A tryptophan presents its broad indole ring from one helix of the target, a PE domain-containing protein from Streptosporangiaceae. Around it stretches a largely helical surface, rich in aliphatic side chains and dotted with polar ones. The starting design, a 91-residue minibinder, meets this surface with a helix and several strands. All structures and outcomes here are computed predictions, and none comes from an experiment.

Target sequence: MSGFDQGPDVSHADLRGTGAGLGQTGTTWLEAVAELRAGLEGQGDPWGEGPGSMVQAAYLEVTKKALEVCEALGERQVTSGEDVRVMEANYKAAERRVEEEVARVRRLLEGSGPA

Starting design: MKAATLRAILAILKRIMKGPGQSVSVERVPEVDPSPTASRRFDPKTGDFTLTLSAPFDDDIVLVNRFIVDKNGKVTQRVTIVAREGDDDDN

Predicted starting complex, target first:
């Protein structure tokens, strides 16, 4: 249940850029879907060119549904990338705090004691 | 399940996925699970992060979108149209 699922041996280096990369790829995918959808709708030929309009209508229905599924997949990817970015930020903050505490303790020990 | 439907979906995906590191394939299987799914896996040995998403087109066709982010942050994407083998869908 822990939202971090960080494990002791996972580092920011292992997570660096993963959320951003997923998000960027998802955004590019969604832009491509949107441009394709607009291009197809802007052509204005869903009713076809005469006899065979039933074939054209079937193609249009499959096209619209496929674009909807592709859009849903891209949105899920963007959301997943955002979740990973949050996890990356939380790991970085926790690691930085630990490193600052270790450095503080190390300075105290070296400044007052042995070598 | 219609072959024309698969060809249309494939054509749409190929127009969306033109970049390097993107690929599209079709896979025929005896059984299709139309339930939408999402999974995330991190492989600490390779540093790969894999995101796999699936969404049904209908009862016989599922689109599976797989993103792999390697240890350097490079993303590759593979989309598979998974379609049920049709005994009566050979048109």
């Amino acid at each position: 249940m822990s939202g971090f699922d960080q494990g002791p041996d996972v580092s920011h280096a292992d997570l660096r850029g993963t959320g951003a990369g997923l998000g960027q790829t998802g955004t590019t995918w969604l832009e491509a879907v949107a441009e394709l959808r607009a291009g197809l709708e802007g052509q204005g030929d869903p009713w076809g060119e005469g006899p065979g309009s039933m074939v054209q209508a079937a193609y249009l229905e499959v096209t619209k549904k496929a674009l909807e599924v592709c859009e849903a997949l891209g949105e899920r990817q963007v959301t997943s990338g955002e979740d990973v970015r949050v996890m990356e930020a939380n790991y970085k903050a926790a690691e930085r705090r630990v490193e600052e505490e270790v450095a503080r303790v190390r300075r105290l020990l070296e400044g007052s004691g042995p070598a | 399940m219609k072959a024309a439907t698969l060809r249309a979906i494939l054509a749409i995906l190929k127009r969306i996925m033109k970049g390097p590191g993107q690929s599209v394939s079709v896979e025929r299987v005896p059984e299709v699970d139309p339930s939408p799914t999402a999974s995330r896996r991190f492989d600490p040995k390779t540093g790969d992060f894999t995101l796999t998403l699936s969404a049904p087109f209908d009862d016989d066709i599922v689109l599976v979108n797989r993103f792999i982010v390697d240890k350097n942050g490079k993303v590759t994407q593979r989309v598979t149209i998974v379609a049920r083998e049709g005994d009566d869908d050979d048109n």

Each mutant is built from, and compared with, the best design so far, called the baseline. Changes always refer to binder residues.

## Mutant 1: F49M and F57V

With F49M and F57V, both in strand 3, predicted binding is reduced. Phe49 normally covers target Thr18, Leu22 and Val84, while Phe57 lies against target Val62, Lys65 and Ala66. The mutant has no reliable placement on the target. Losing the rings may weaken both patches, but their effects cannot be separated.

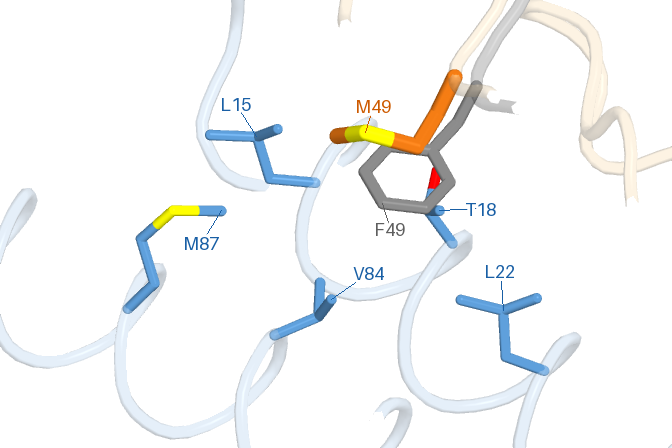
F49M beside target Thr18, Leu22 and Val84, with the old side chain gray, the new one orange and target residues blue. Each close-up shows one of several predicted models, with close polar atoms joined by dashes; the description keeps to bonds found in a majority of the models.

## Mutant 2: N65Y

N65Y, in strand 4, scores below the baseline. The small amide of Asn65 rests against target Leu73. Tyrosine may be too bulky here, although the modelled complex is too uncertain to confirm this.

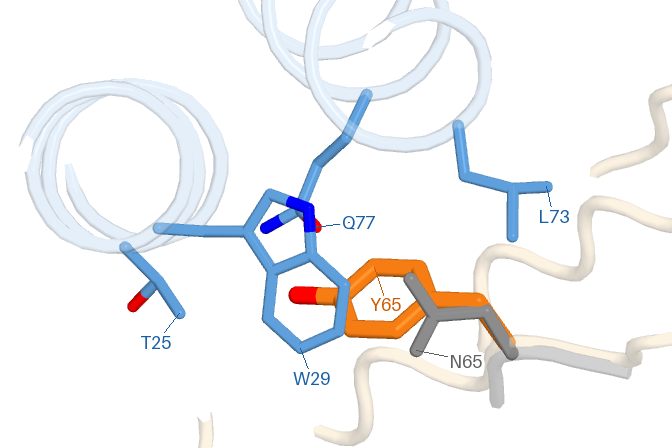
N65Y, laid onto the baseline pose, near target Trp29, Leu73 and Gln77.

## Mutant 3: I12L and F57W

Combining I12L and F57W gives a poorer predicted binder. Ile12, in the helix, touches target Thr63, and leucine shifts its branch point. Tryptophan enlarges the ring that faces target Val62 and Ala66. Both remain hydrophobic, so shape may be the problem, but no dependable structure shows which change matters.

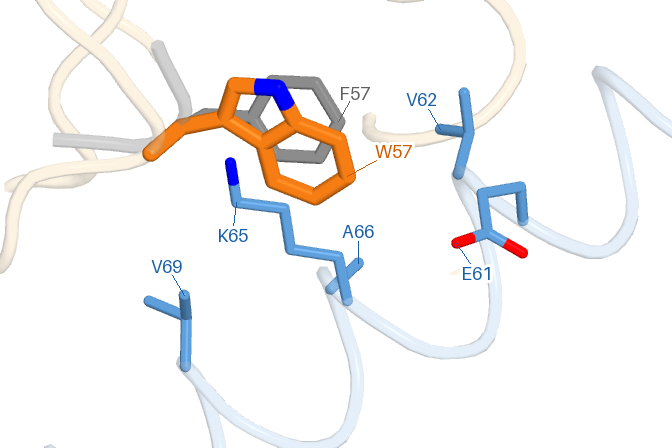
F57W beside target Val62, Lys65 and Ala66.

## Mutant 4: I16T

Computed binding goes down with I16T. From the helix, Ile16 reaches a hydrophobic cluster of target Trp29, Val33, Leu36 and Cys70. The new contacts are uncertain, but the smaller, more polar threonine probably fills this space poorly.

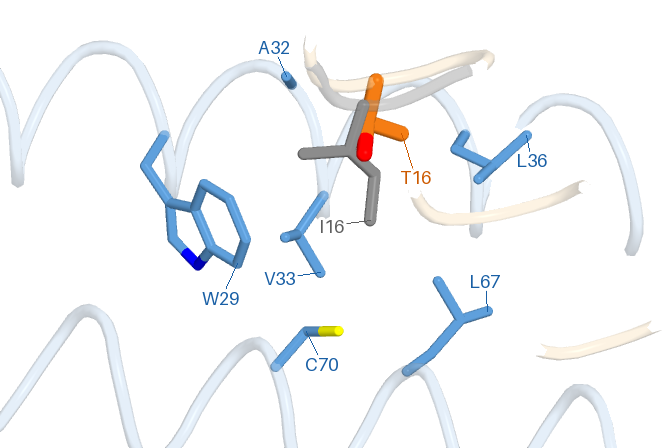
I16T, overlaid on the baseline pose, among target Trp29, Val33, Leu36 and Cys70.

## Mutant 5: I12S

Predicted binding is weaker with I12S. Serine lacks most of the hydrocarbon that Ile12 sets against target Thr63. Lost packing is a plausible cause, though the mutant cannot be positioned with confidence.

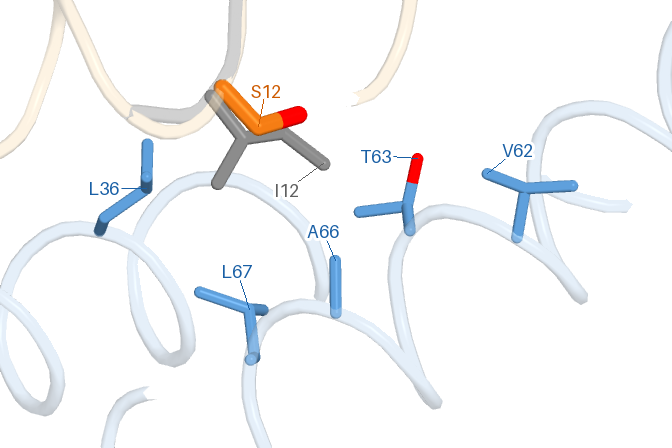
I12S, superimposed on the baseline pose, near target Leu36 and Thr63.

## Mutant 6: F57L

F57L leaves predicted binding essentially unchanged. Leucine may supply enough hydrophobic bulk to replace the ring against target Val62, Lys65 and Ala66, although its own contacts are unresolved. The baseline keeps Phe57.

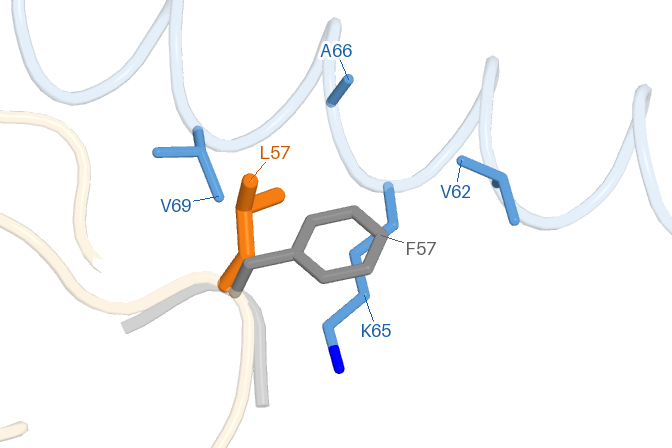
F57L beside target Val62, Lys65 and Ala66.

## Mutant 7: L53V and L63M

The pair L53V and L63M scores below the baseline. Leu53, in strand 3, meets target Leu73, Arg76 and Gln77, and Leu63, in strand 4, meets target Val69. Valine has less reach and methionine more flexibility. Either might loosen the fit, and no trustworthy arrangement emerges to distinguish them.

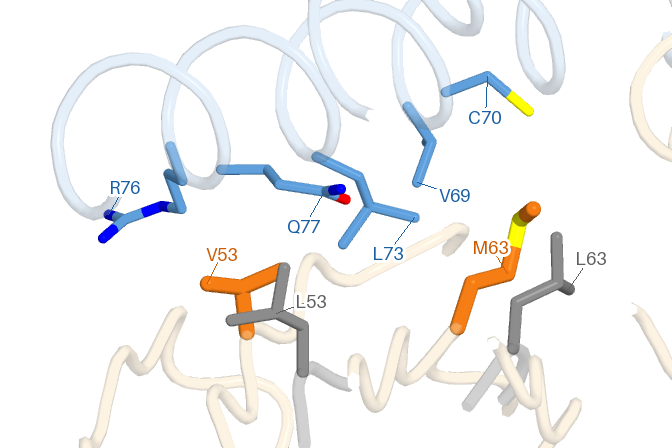
L53V and L63M near target Val69, Leu73, Arg76 and Gln77.

## Mutant 8: F57Q

F57Q makes a poorer predicted binder. A polar amide replaces the ring beside target Val62 and Ala66, and the binding geometry becomes uncertain. Since leucine is tolerated here, hydrophobic bulk seems to matter more than aromaticity.

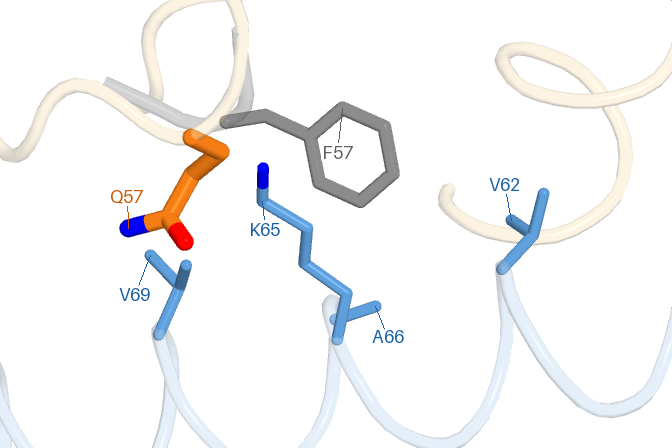
F57Q, laid onto the baseline pose, beside target Val62, Lys65 and Ala66.

## Mutant 9: V69I

V69I, in strand 4, scores about level with the baseline and is not kept. The binder's valine touches target Thr18 and Leu22, whereas isoleucine retains only Leu22. The extra carbon brings no evident benefit.

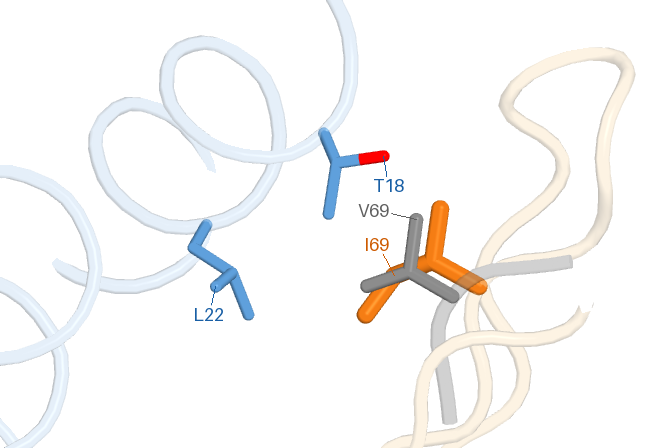
V69I next to target Thr18 and Leu22.

## Mutant 10: I12W and F67A

Predicted binding is reduced when I12W accompanies F67A. The first change puts a large ring where Ile12 meets target Thr63. The second removes a strand 4 ring from target Leu22, Thr25 and Gln77. Crowding or a cavity could contribute, but without a reliable complex neither is established.

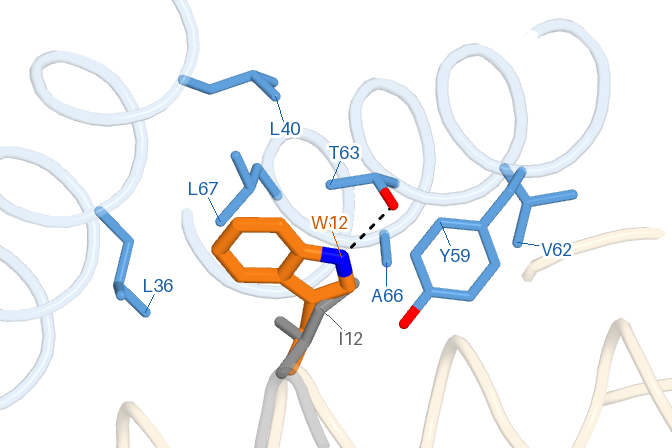
I12W among target Leu36, Tyr59, Thr63 and Leu67.

## Mutant 11: A55E

With A55E, in strand 3, predicted binding is far stronger. Alanine reaches only target Leu73. Glutamate lies along target Val69, Ala72 and Leu73 and forms a salt bridge with Arg76. Elsewhere, binder Leu13 gains contact with target Trp29.

Both parts of glutamate probably help: its methylene groups cover nonpolar surface, while its carboxylate pairs with the neighbouring positive charge. This mutant becomes the baseline.

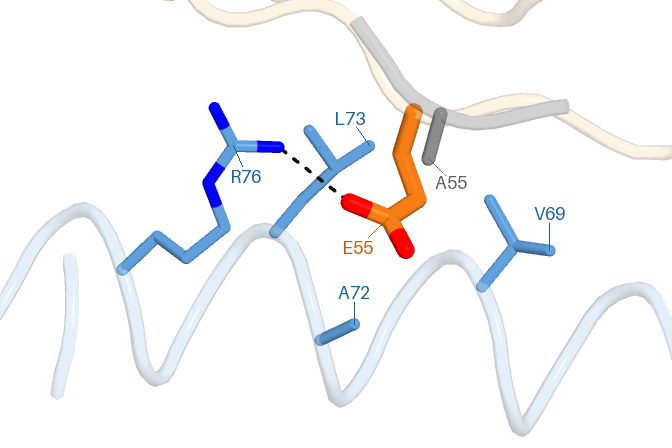
A55E with target Val69, Ala72, Leu73 and Arg76.

## Mutant 12: L51S

Computed binding holds roughly steady with L51S, in strand 3. Leucine rests against target Leu22, Gln77 and Ser80. Serine still touches Leu22 and hydrogen-bonds to Gln77 and Ser80. These bonds may offset lost packing, including that of binder Phe67 against target Leu22. Leu51 stays.

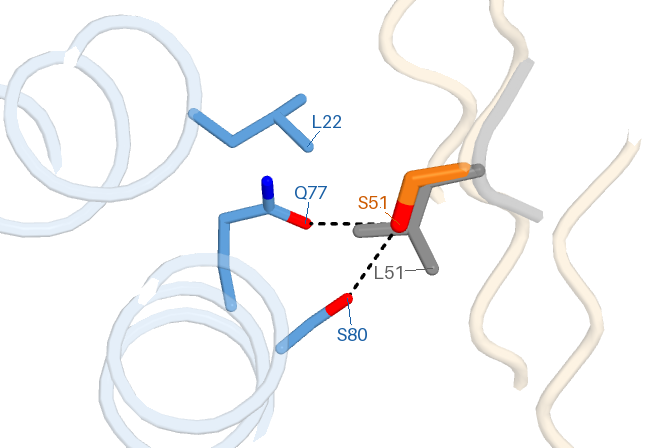
L51S beside target Leu22, Gln77 and Ser80.

## Mutant 13: R41V

R41V, in strand 2, leaves predicted binding about the same and is not carried forward. Arginine only grazes target Gln6, and valine makes no consistent contact, suggesting a peripheral position.

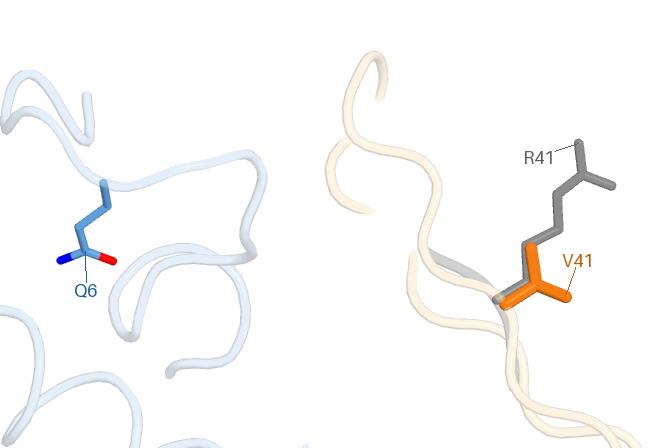
R41V near target Gln6.

## Mutant 14: R40Y and F57V

Together, R40Y and F57V score far below the baseline. Arg40, in strand 2, touches target Phe4, hydrogen-bonds to Ser80 and forms a salt bridge with Asp83. Tyrosine trades these for packing against target Val84 and Met87. Val57 gives up the ring's packing, instead touching target Val69 and making a backbone hydrogen bond to Lys65. Either change could be costly.

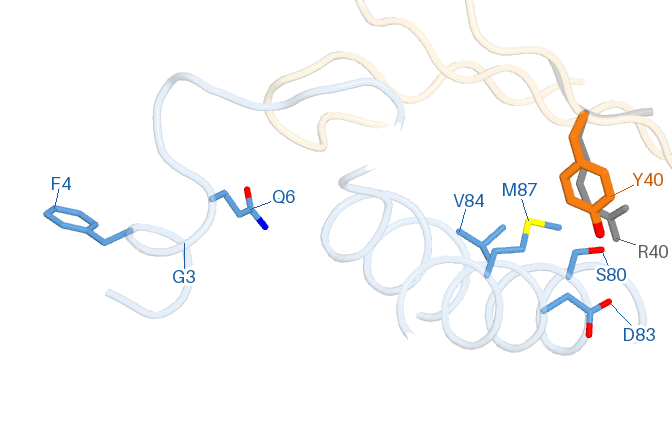
R40Y among target Phe4, Ser80, Asp83, Val84 and Met87.

## Mutant 15: F57V

F57V alone makes a far poorer predicted binder. Packing against target Val62, Lys65 and Ala66 gives way to contact with Val69, suggesting that valine is too short to span the patch. A new hydrogen bond from binder Arg7 to target Tyr59 does not compensate. F57V could thus account for the previous result, leaving the effect of R40Y unknown.

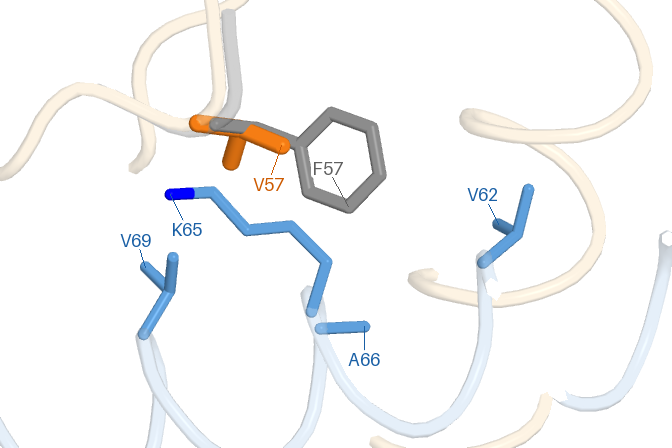
F57V beside target Val62, Lys65, Ala66 and Val69.

## Mutant 16: I16T and L63V

Computed binding goes down with I16T plus L63V. Thr16 keeps target Trp29 but loses Val33, Leu36 and Cys70, while Val63 preserves leucine's contacts with target Val69 and Leu73. I16T is the likelier cause, since it is also unfavourable alone.

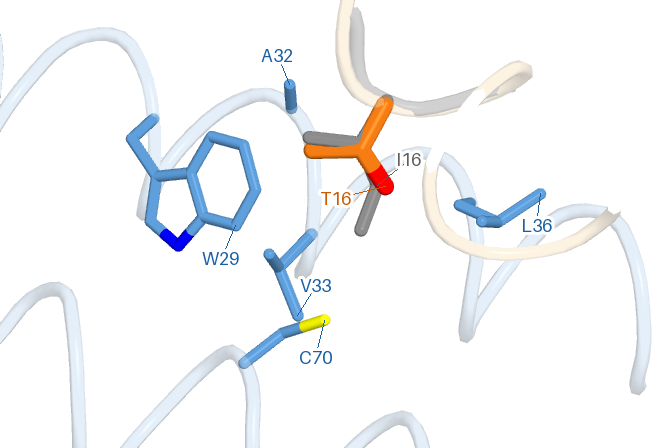
I16T among target Trp29, Val33, Leu36 and Cys70.

## Mutant 17: A8I and F67N

Predicted binding is improved by A8I with F67N. In the helix, Ala8 touches only target Tyr59, whereas isoleucine also reaches Trp47 and Val62. Asn67 keeps target Leu22, loses Thr25 and hydrogen-bonds to Gln77. Binder Met1 also gains contact with target Ala58 and Tyr59, while Ile16 exchanges target Leu36 for Ala32.

Fuller hydrophobic packing and a polar partner for the glutamine are both plausible benefits, but neither change is tested alone. Both join Glu55 in the new baseline.

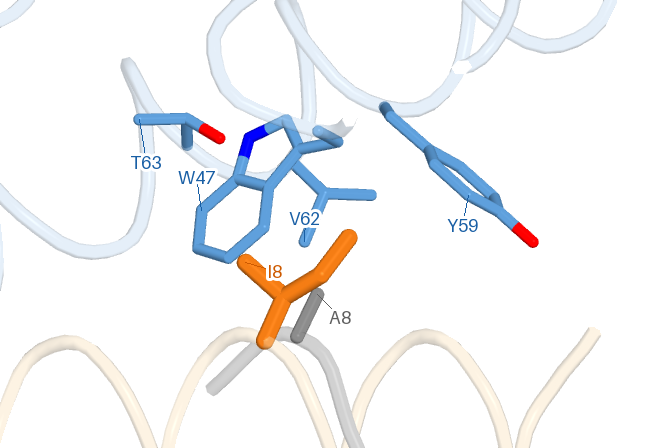
A8I beside target Trp47, Tyr59 and Val62.

## Mutant 18: A11M and T37V

A11M with T37V scores about the same as the baseline, and neither is kept. In the helix, methionine touches target Trp47 just as alanine does. Position 37, in strand 2, hydrogen-bonds to target Arg76 through its backbone, a bond that valine preserves.

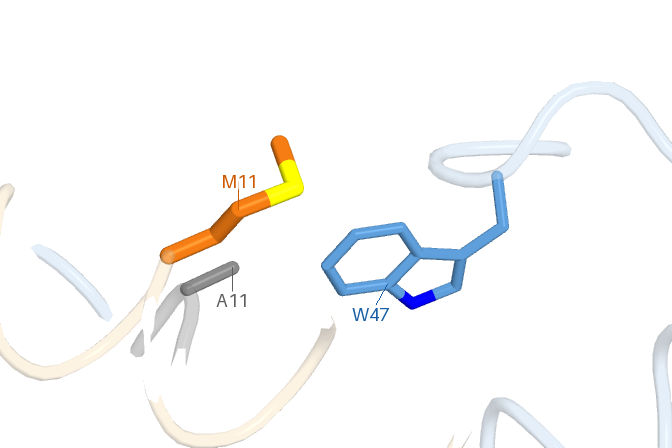
A11M next to target Trp47.

## Mutant 19: A38T

Predicted binding is effectively unchanged by A38T, in strand 2. A marginal contact with target Arg76 becomes a hydrogen bond, while binder Met1 loses target Ala58. The bond may add little because it replaces bonds to water. Ala38 stays.

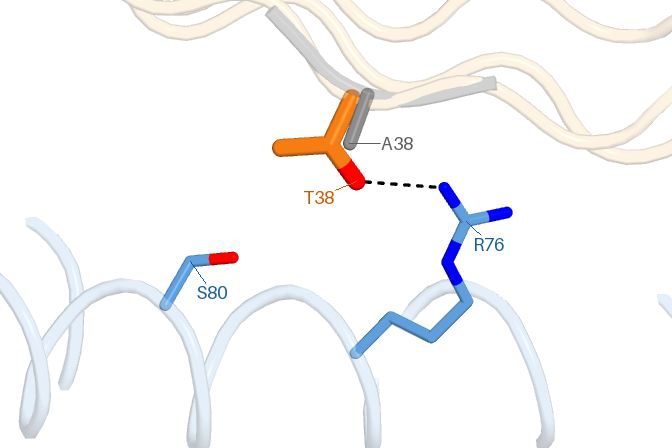
A38T near target Arg76 and Ser80.

## What the target wants

The best design overall is mutant 17, which carries A8I, A55E and F67N. It scores far above the starting design, and its interface is predicted with confidence.

Final sequence: MKAATLRIILAILKRIMKGPGQSVSVERVPEVDPSPTASRRFDPKTGDFTLTLSEPFDDDIVLVNRNIVDKNGKVTQRVTIVAREGDDDDN

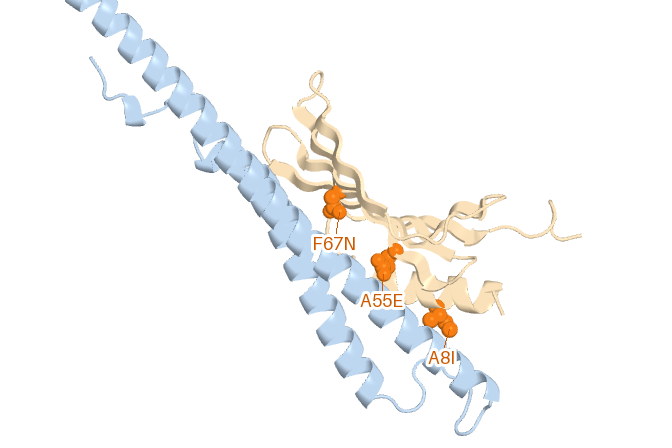
The whole final complex, with the target pale blue, the binder pale orange and the side chains changed by A8I, A55E and F67N as orange spheres.

On the binder's strands, the predictions favour glutamate at 55, to cover the surface around target Leu73 and pair with Arg76. They also favour a sizeable hydrophobe at 57, against target Val62, Lys65 and Ala66. Phenylalanine serves here, and leucine scores similarly in the starting design, though with an uncertain structure.

On the helix, they favour isoleucine at 16 for the cluster around target Trp29, and at 12 against target Thr63. Ile8, beside target Trp47 and Tyr59, and Asn67, bonded to target Gln77, are supported as a pair. Binder Phe49, Leu53 and Leu63 supply further hydrophobic contact, though their individual importance is untested.

The predictions argue against valine or glutamine at 57, small polar residues at 12 or 16, and tyrosine in place of the compact Asn65. Binder positions 11, 37, 38, 41, 51 and 69 tolerate the changes tried without gain, even where new hydrogen bonds form.